# Mutating a nanobody against a PIN domain-containing protein

The target was a PIN domain-containing protein from Methanomicrobiales.

Target sequence: MNNLVIIDTNVLVSGLLNPNGKPAVIIRMMITNFLRIVLDNRIFQEYRVVLSRTKFQFSPDDIEPLLSFFKTNGLWILPPPMLLHLPDPSDLPFIELAHHTHAPVITGNRKHFPDDIIVMTPSEFLQQKSMNNTK

Starting nanobody, numbered sequentially along the chain: QVQLQESGGGLVQPGGSLRLSCAASGSTISGAILGWYRQPPGKQREWVATIILSRMKLYADSVKGRFAISRDNAKNTVYLQMNDLKPEDTAVYYCNAFTNGRNSWGQGTQVTVSS

The two are predicted to dock like this:
């Protein structure tokens, strides 16, 4: 019923800052239950920390409805740990979830993720859904 | 625990306008994800619009450019301004609030677009 996705934090930031951009469409699909976010505690805490940064001008009260929605409606998974040498170690939770669930990782930085998982930009993901338009 | 009541529906000619209101009671909407959905005759309920934060407004393709969602936290109310109405906009319109980990729905207001 719901398509599973793993969302890189910068996609959430971009969607909230620019409601006319492709990342914002991904957020809409999640809140209308067309997509279901896959989470673990490391990813959820990263969302909270990053969205609370003062440079984005979001107050905690502004981000809490979205975080509460993800907490309530997300698919919570404890993935098996992986021993990987990564250019950015903070990518590890997203990669572990992707390996375990086979859900795509949606990110603006495709090149930092390995070839053995599904990785798409917001643009690529939305192009795929338009071609598979089975509404 | 939040209670929602829609109003402002009615009969309108094609090309006309209506403004729907959804008054909330029992809890504030200031920290809520707020939306409008509609159920056309004989069809499943479908999403129309959502407002997250004061700046993020999202619309279904079929209403984009014609409908505008807004909220007034002081009045604890969410609005849907509907312009250039078409017969296919005929439906029962429901407001929805997600707050305190729970979804709340109004009872709906009928909008009929007919000549």
């Amino acid at each position: 019923m719901n398509n599973l996705v793993i969302i890189d934090t910068n996609v959430l930031v971009s969607g909230l800052l620019n409601p006319n951009g492709k990342p914002a469409v991904i957020i809409r699909m999640m809140i209308t239950n067309f997509l279901r976010i896959v989470l673990d505690n490391r990813i959820f805490q990263e969302y909270r920390v990053v969205l609370s940064r003062t440079k984005f001008q979001f107050s905690p009260d502004d981000i809490e409805p979205l975080l509460s929605f993800f907490k309530t409606n997300g698919l919570w998974i404890l993935p098996p740990p992986m021993l990987l040498h990564l250019p950015d170690p903070s990518d590890l939770p997203f990669i572990e979830l992707a390996h375990h669930t086979h859900a795509p990782v949606i990110t603006g930085n495709r090149k930092h993720f390995p070839d053995d998982i599904i990785v798409m930009t917001p643009s690529e993901f939305l192009q795929q859904k338009s071609m598979n338009n089975t509404k | 625990q939040v209670q929602l009541q829609e109003s402002g529906g009615g009969l309108v000619q094609p090309g006309g306008s209506l403004r729907l209101s959804c008054a909330a009671s029992g809890s504030t909407i200031s920290g809520a994800i707020l939306g409008w959905y509609r159920q056309p005759p004989g069809k499943q309920r479908e999403w129309v619009a959502t407002i997250i934060l004061s700046r993020m407004k999202l619309y279904a393709d079929s209403v984009k450019g014609r409908f505008a969602i807004s909220r007034d936290n002081a009045k604890n109310t969410v609005y849907l301004q509907m312009n250039d109405l078409k017969p296919e906009d005929t439906a029962v319109y429901y407001c929805n609030a997600f707050t305190n980990g729970r979804n709340s729905w109004g009872q709906g207001t009928q909008v009929t677009v007919s000549s």

All structures and binding effects described here were computed, and none was measured at the bench.

## Round 1: I33V, M56F, G101D

With I33V, M56F and G101D, the nanobody was predicted to bind worse. Its Ile33 in CDR1 had rested on target Pro65, its Met56 in CDR2 had lain against target Pro19, Ala24 and Ile27, and its Gly101 in CDR3 had grazed target Ser68 and Thr72. The variant had no reliable placement, so its contacts could not be read. The starting design remained the incumbent, the best so far.

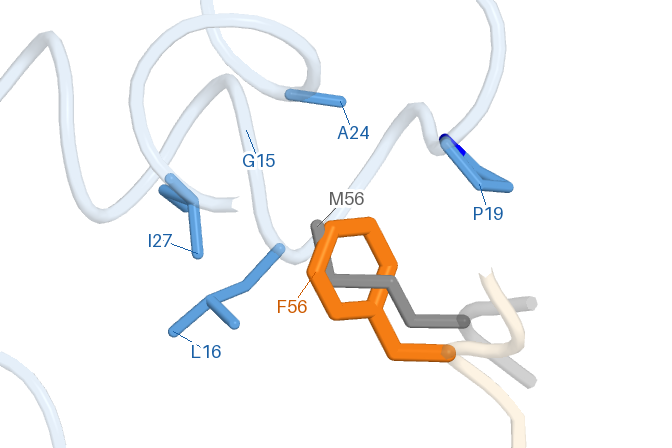
M56F near target Leu16, Pro19, Ala24 and Ile27, with the old side chain gray, the new one orange and target residues blue. Only one of the repeated predictions is pictured each time, with dashes for its possible hydrogen bonds; the description keeps to bonds found in a majority of the models.

## Round 2: I52V, Y59W, F98M, G101D

The modelled interface also deteriorated under I52V, Y59W, F98M and G101D. Binder Ile52 in CDR2 had leaned on target Ile31, and binder Phe98 in CDR3 on target Ser68 and Phe69, while binder Tyr59 had no consistent partner. Shortening one hydrophobic side chain and removing the ring from another may have loosened the fit, but the variant's position was too uncertain to tell.

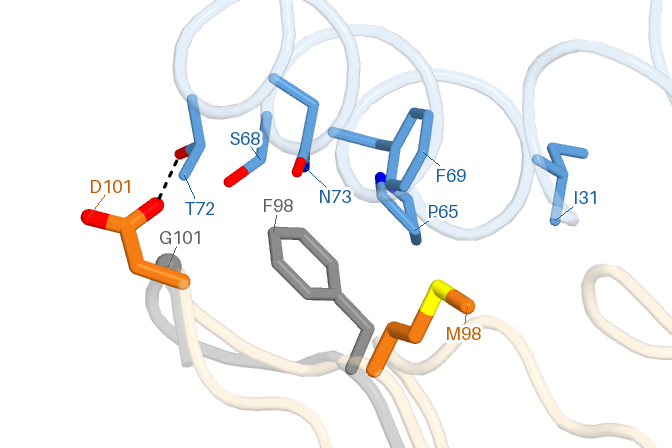
F98M and G101D with target Ile31, Pro65, Ser68, Phe69 and Thr72.

## Round 3: I52V, L58Q, F98H, G101A

Next came I52V, L58Q, F98H and G101A, and predicted binding was again worse. Binder Leu58 in CDR2 had sat against target Arg28, whose long side chain offers a partly nonpolar surface. Glutamine there and histidine in place of binder Phe98 made both sites more polar, a possible cost, though no trustworthy complex emerged.

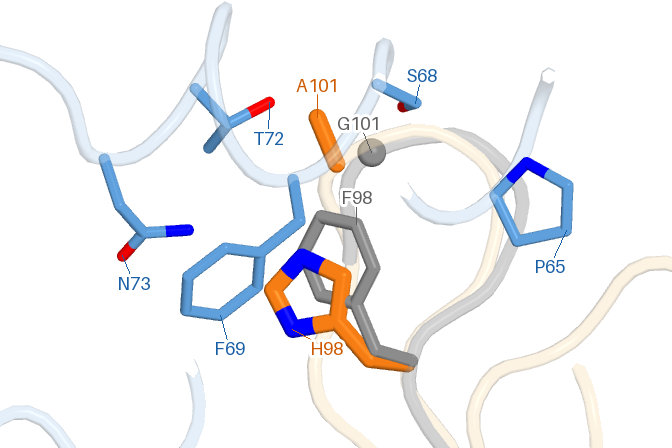
F98H and G101A laid onto the earlier design's pose, near target Ser68, Phe69 and Thr72.

## Round 4: S30H, L53T, N100D, N103R

The combination of S30H, L53T, N100D and N103R was predicted to bind far better. In CDR2, Leu53 had packed against target Leu16, Phe58 and Asp62. The smaller Thr53 kept to Asp62 and hydrogen-bonded with it, as a hydroxyl beside a carboxylate readily can. In CDR3, Arg103 reached the backbone of target Ile31 with a hydrogen bond, where asparagine had made no steady contact. Binder His30 in CDR1 only brushed target Asp61, and binder Asp100, like its predecessor, found no partner.

Binder Arg55 also gained a salt bridge to target Asp62 and a hydrogen bond to the backbone of target Gln57. Binder Ile33 picked up target Ile31, while binder Phe98 left target Ser68. The new polar contacts plausibly helped, but no mutation could claim the gain alone. All four passed into the new incumbent.

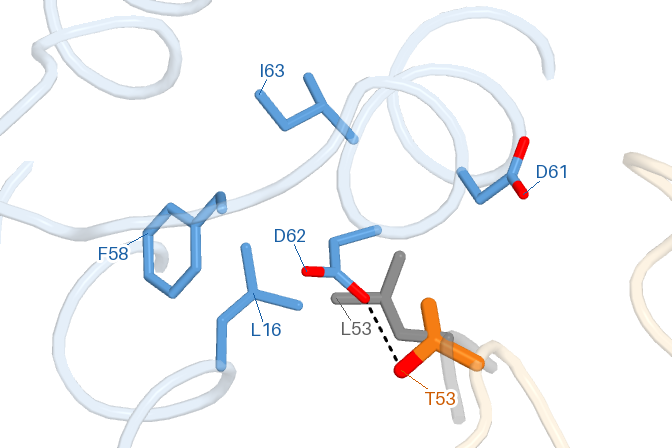
L53T beside target Leu16, Phe58, Asp61 and Asp62.

## Round 5: G31D, I33L, M56H, L58M

G31D, I33L, M56H and L58M made the modelled interface deteriorate sharply, leaving no dependable arrangement. In the incumbent, Gly31 in CDR1 skimmed target Pro65, Ile33 lay on target Ile31, Pro65 and Phe69, and Leu58 met target Pro19 and Arg28. Binder Met56 covered target Leu16, Ala24 and Ile27, a nonpolar patch that might suit histidine poorly.

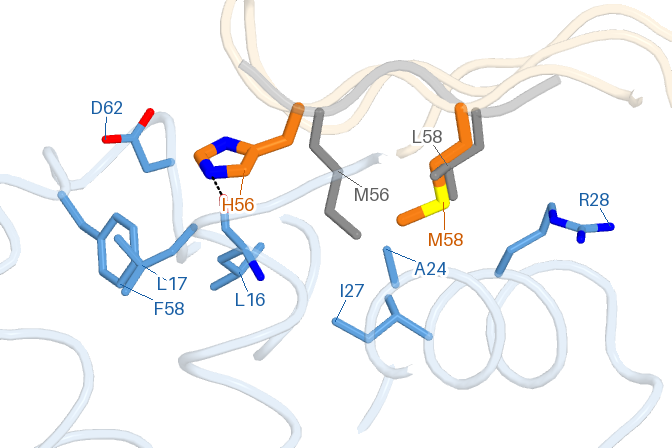
M56H and L58M with target Leu16, Ala24, Ile27 and Arg28.

## Round 6: I33T, T53R, L58V

A variant carrying I33T, T53R and L58V was predicted to bind much worse. It put a hydroxyl on the hydrophobic binder position 33, shortened binder Leu58, and replaced the threonine bonded to target Asp62. Arginine complements aspartate in charge, but may have been too long here. Without a credible pose, that remained a guess.

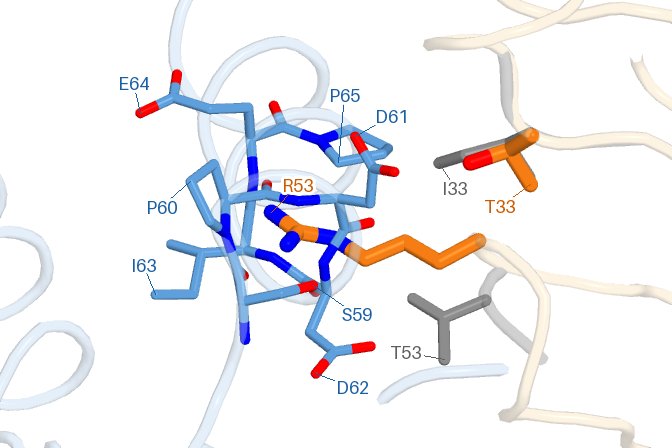
I33T and T53R laid onto the earlier design's pose, near target Asp61, Asp62, Glu64 and Pro65.

## Round 7: I52S, R55N, L58W, R103Y

After I52S, R55N, L58W and R103Y, the modelled interface was far poorer and the nanobody could not be placed reliably. Gone were both of the binder's hydrogen-bonding arginines: Arg55, which also paired with target Asp62, and Arg103, which held the backbone of target Ile31. Serine offered less nonpolar surface than binder Ile52, and tryptophan needed more room than binder Leu58. Any of these could have contributed.

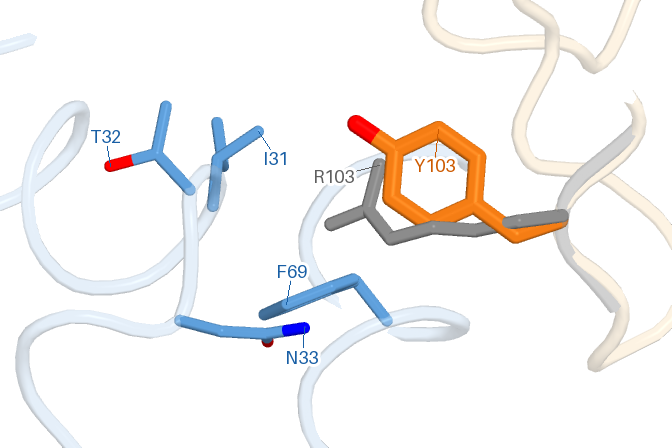
R103Y laid onto the earlier design's pose, near target Ile31, Thr32, Asn33 and Phe69.

## Round 8: G31L, I33F, F98S, G101Y

Predicted binding became much worse with G31L, I33F, F98S and G101Y. Binder Ile33 and Phe98 had both touched target Phe69, with Phe98 also reaching target Asn73. The mutations enlarged the first, stripped the ring from the second and added bulk at two glycines near the target. This may have spoiled the fit, although the new contacts could not be established.

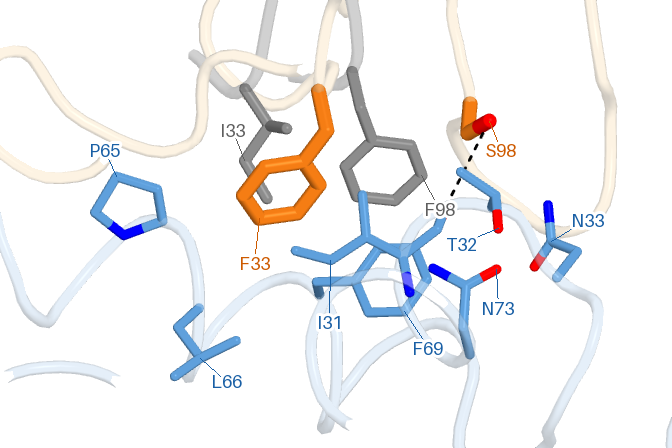
I33F and F98S with target Ile31, Pro65, Leu66, Phe69 and Asn73.

## Round 9: G31Q, F98W, G101T

G31Q, F98W and G101T likewise gave a far worse binding prediction, with no settled pose. Tryptophan kept binder position 98 aromatic, so retaining a ring by target Phe69 was not enough in this combination. The replaced glycines had only skimmed target Pro65 and Thr72, but their part could not be separated.

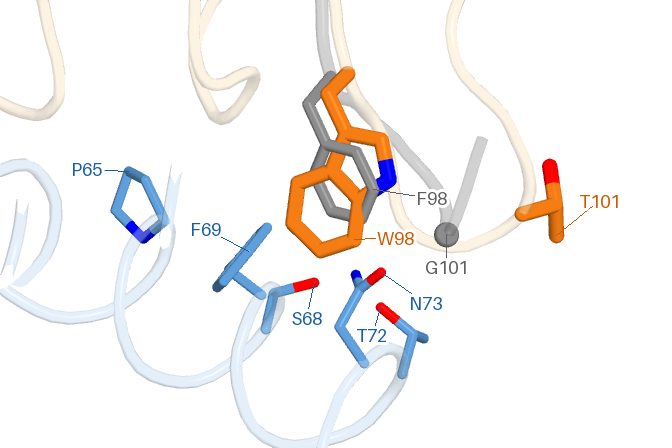
F98W and G101T near target Ser68, Phe69, Thr72 and Asn73.

## Round 10: G101S

On its own, G101S left the modelled interface about as good as before. Where glycine had just brushed target Thr72, serine hydrogen-bonded to it, and binder Phe98 also came to rest on Thr72. An exposed hydrogen bond often merely replaces one to water, which may explain the lack of gain. The incumbent kept its glycine.

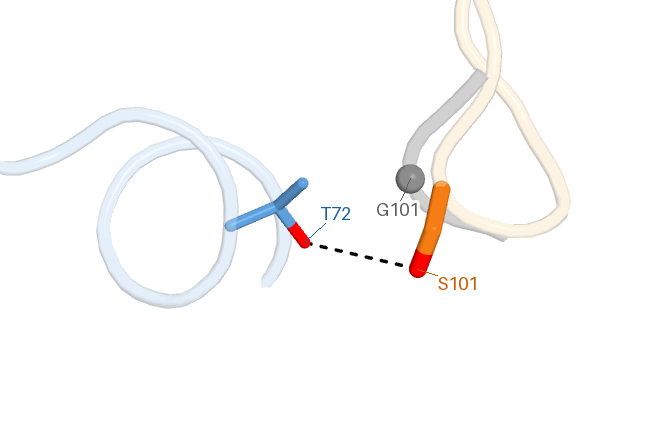
G101S beside target Thr72.

## Round 11: G31E, I33L, I52V, R103K

With G31E, I33L, I52V and R103K, the nanobody was predicted to bind far worse and had no convincing placement. The last three looked conservative, yet each altered a residue touching target Ile31, so small changes of shape may have added up. Glutamate at binder position 31 could also have been unwelcome near the acidic target Asp61 and Glu64.

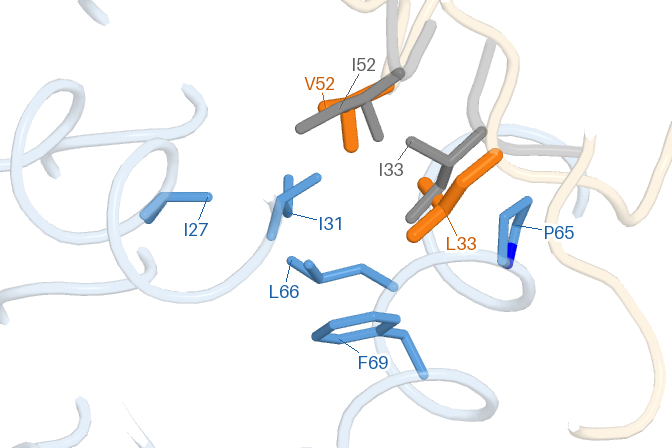
I33L and I52V with target Ile27, Ile31, Pro65, Leu66 and Phe69.

## Round 12: G31R, S54K, M56A

The modelled interface improved with G31R, S54K and M56A. Where binder Gly31 had skimmed target Pro65, arginine lay along target Asp61 and Glu64 and formed a salt bridge with Asp61. Binder Lys54 in CDR2 lightly touched target Asp62, whereas serine had lacked a steady partner. Binder Ala56 kept target Leu16 but gave up Ala24 and Ile27.

Binder Arg55 lost its packing on target Phe58 and its salt bridge to Asp62, and binder Phe98 left target Asn73. Positive charge facing an acidic stretch may have outweighed these losses, though the mutations were not tested separately. This variant became the incumbent.

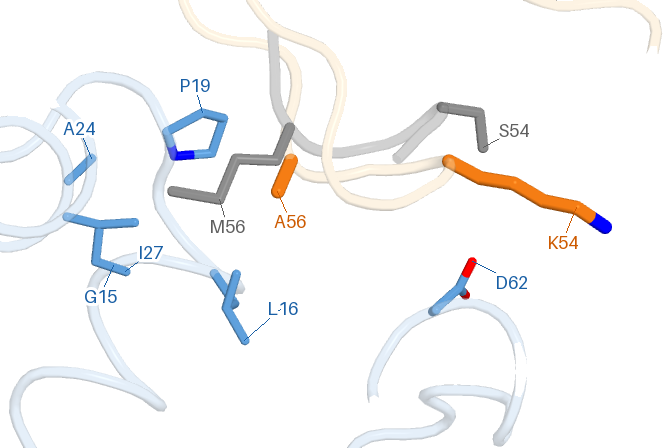
M56A and S54K with target Leu16, Ala24, Ile27 and Asp62.

## Round 13: I52Y

The single mutation I52Y was predicted to bind far worse. Binder Ile52 had packed against target Leu16 and Ile31, and tyrosine kept both while adding target Ile27. Contacts alone therefore did not explain the loss. Perhaps the rigid ring and its hydroxyl fitted this hydrophobic site poorly. The incumbent retained isoleucine.

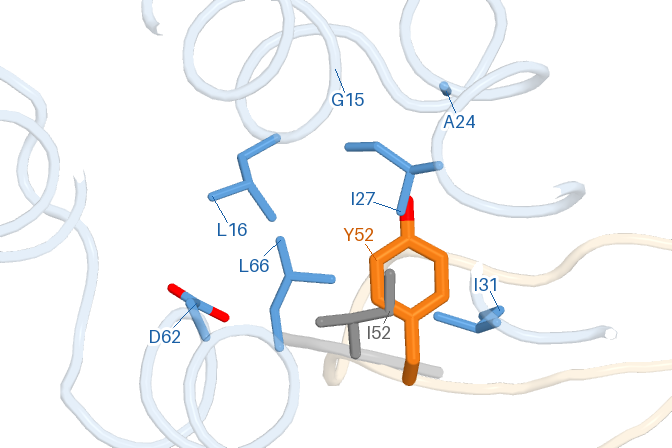
I52Y among target Leu16, Ile27, Ile31 and Leu66.

## Round 14: A32G, I52S, T53Y, R103Y

Under A32G, I52S, T53Y and R103Y, the modelled interface deteriorated greatly and the pose became uncertain. Binder Ala32 in CDR1 had made only glancing contact with target Pro65. The others changed firmer contacts, putting a small polar residue by target Leu16 and Ile31, a large ring by target Asp62, and tyrosine in place of the backbone-bonding arginine. No single cause could be picked out.

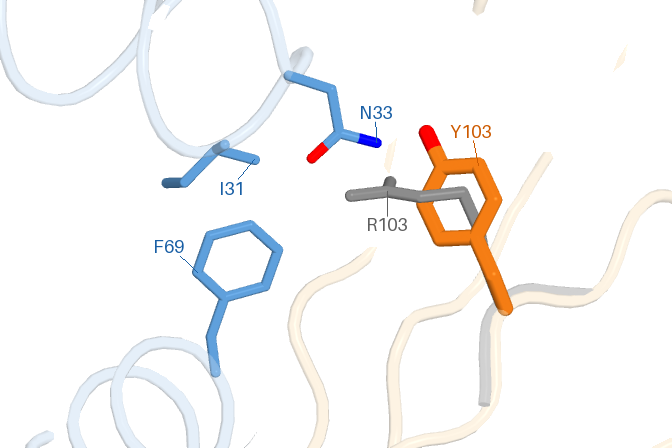
R103Y laid onto the earlier design's pose, near target Ile31, Asn33 and Phe69.

## Round 15: I52F, L58M, F98S, G101L

The set I52F, L58M, F98S and G101L was also predicted to bind much worse, with no reliable complex to inspect. Phenylalanine at binder position 52 echoed the tyrosine of round 13. However, the binder's Leu58 on target Pro19 and Arg28, Phe98 on target Phe69 and Gly101 near target Thr72 changed too, so the ring could not be blamed alone.

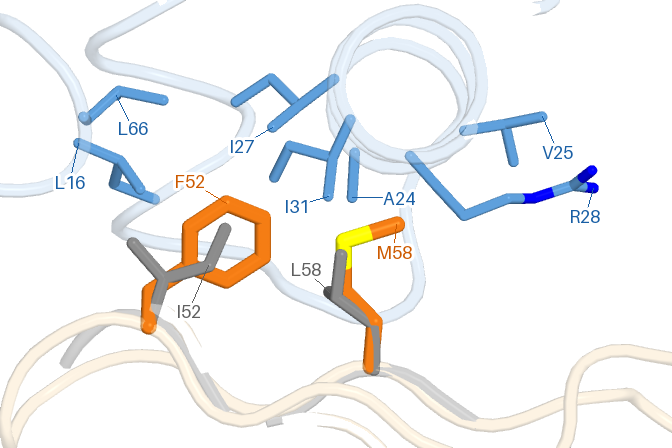
I52F and L58M laid onto the earlier design's pose, near target Leu16, Ile27, Arg28 and Ile31.

## Round 16: K57I

K57I, alone in CDR2, was predicted to bind better. Both lysine and isoleucine made only marginal contact with target Pro19, and the differences appeared elsewhere. The binder's framework Tyr37 settled on target Thr32, its Ile52 traded target Ile31 for Ile27, and its Lys54 backbone hydrogen-bonded to target Asp62. Isoleucine favors extended backbone shapes, so it may have acted indirectly by adjusting the loop. The mutation joined the incumbent.

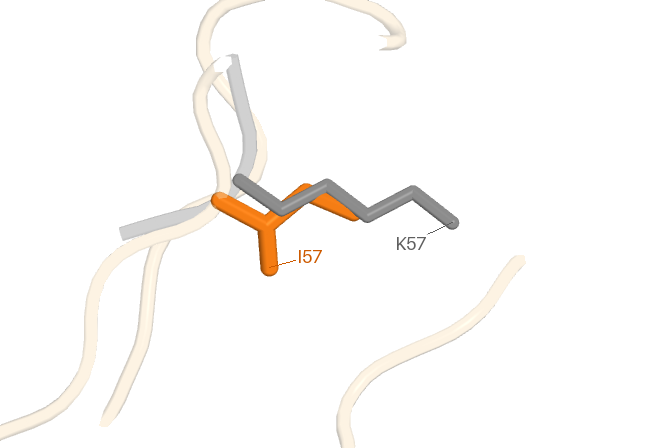
K57I, with no target residue close enough to be drawn.

## Round 17: R31T, T53L, I57P, F98D

R31T, T53L, I57P and F98D brought a steep deterioration of the modelled interface, and no pose could be trusted. The variant gave up the arginine paired with target Asp61 and the threonine against target Asp62. It also constrained CDR2 with proline and put a charge where binder Phe98 had covered target Ser68 and Phe69. Each was a plausible liability.

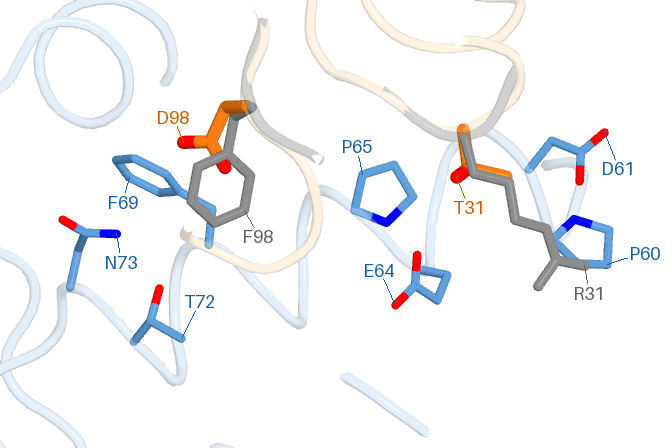
F98D and R31T laid onto the earlier design's pose, with target Asp61, Glu64, Phe69 and Asn73.

## Round 18: H30R

H30R made essentially no difference to predicted binding. Histidine had grazed target Asp61, and arginine packed against it without forming a salt bridge. Binder Arg31 already paired with that aspartate in the incumbent, so another positive charge may have had little to add. Histidine stayed.

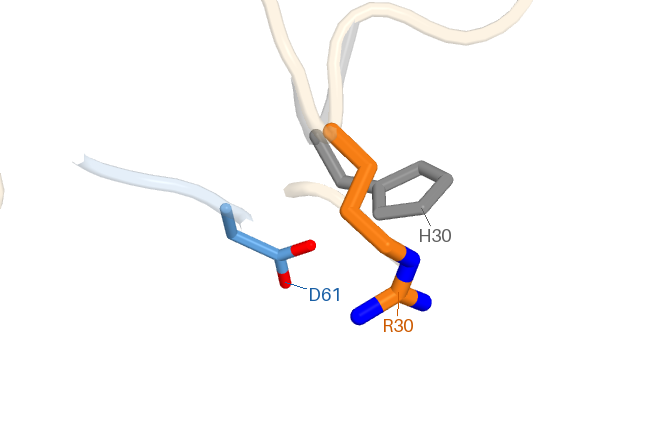
H30R beside target Asp61.

## What the predictions favor

The best design was the incumbent from round 16, carrying S30H, G31R, L53T, S54K, M56A, K57I, N100D and N103R. It had a confidently modelled interface and was predicted to bind far better than the start.

Final sequence: QVQLQESGGGLVQPGGSLRLSCAASGSTIHRAILGWYRQPPGKQREWVATIITKRAILYADSVKGRFAISRDNAKNTVYLQMNDLKPEDTAVYYCNAFTDGRRSWGQGTQVTVSS

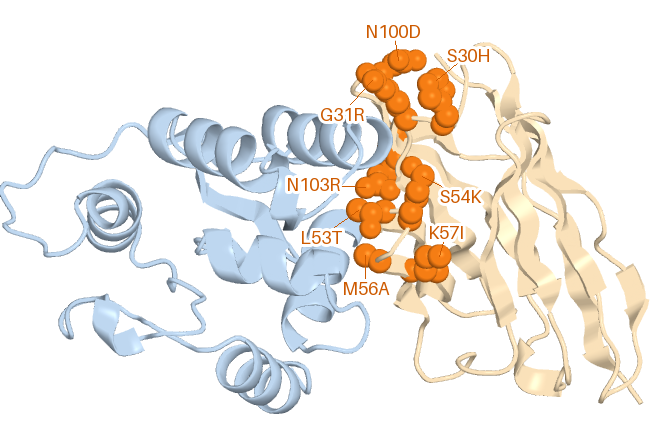
The whole final complex, with the target pale blue, the binder pale orange and side chains that differ from the start as orange spheres.

The predictions favored hydrophobic side chains over the target's helical surface. Binder Ile33 covered target Ile31, Pro65 and Leu66, binder Ile52 met target Ile27, and binder Phe98 lay on target Ser68 and Phe69. The small binder Ala56 sufficed at target Leu16, while binder Leu58 met target Ala24 and Arg28. In the framework, Trp47 rested on target Arg28 and Thr32, and Tyr37 on Thr32.

At the target's acidic Asp61 and Asp62, the favored designs offered positive or polar partners: Arg31 for a salt bridge to Asp61, and the compact Thr53 and the backbone of Lys54 against Asp62. Binder Arg55 and Arg103 hydrogen-bonded to the backbones of target Phe56 and Ile31, respectively, with Arg55 also packing on target Phe58. Isoleucine was preferred to lysine at binder position 57, despite scarcely meeting the target.

The clearest thing to avoid was tyrosine at binder position 52. Replacing the binder's Ile33, Leu58, Phe98 or Arg103, or acidifying its position 31, also accompanied worse predicted binding, though always alongside other mutations. Extra contact at binder positions 30 and 101 brought no predicted gain by itself.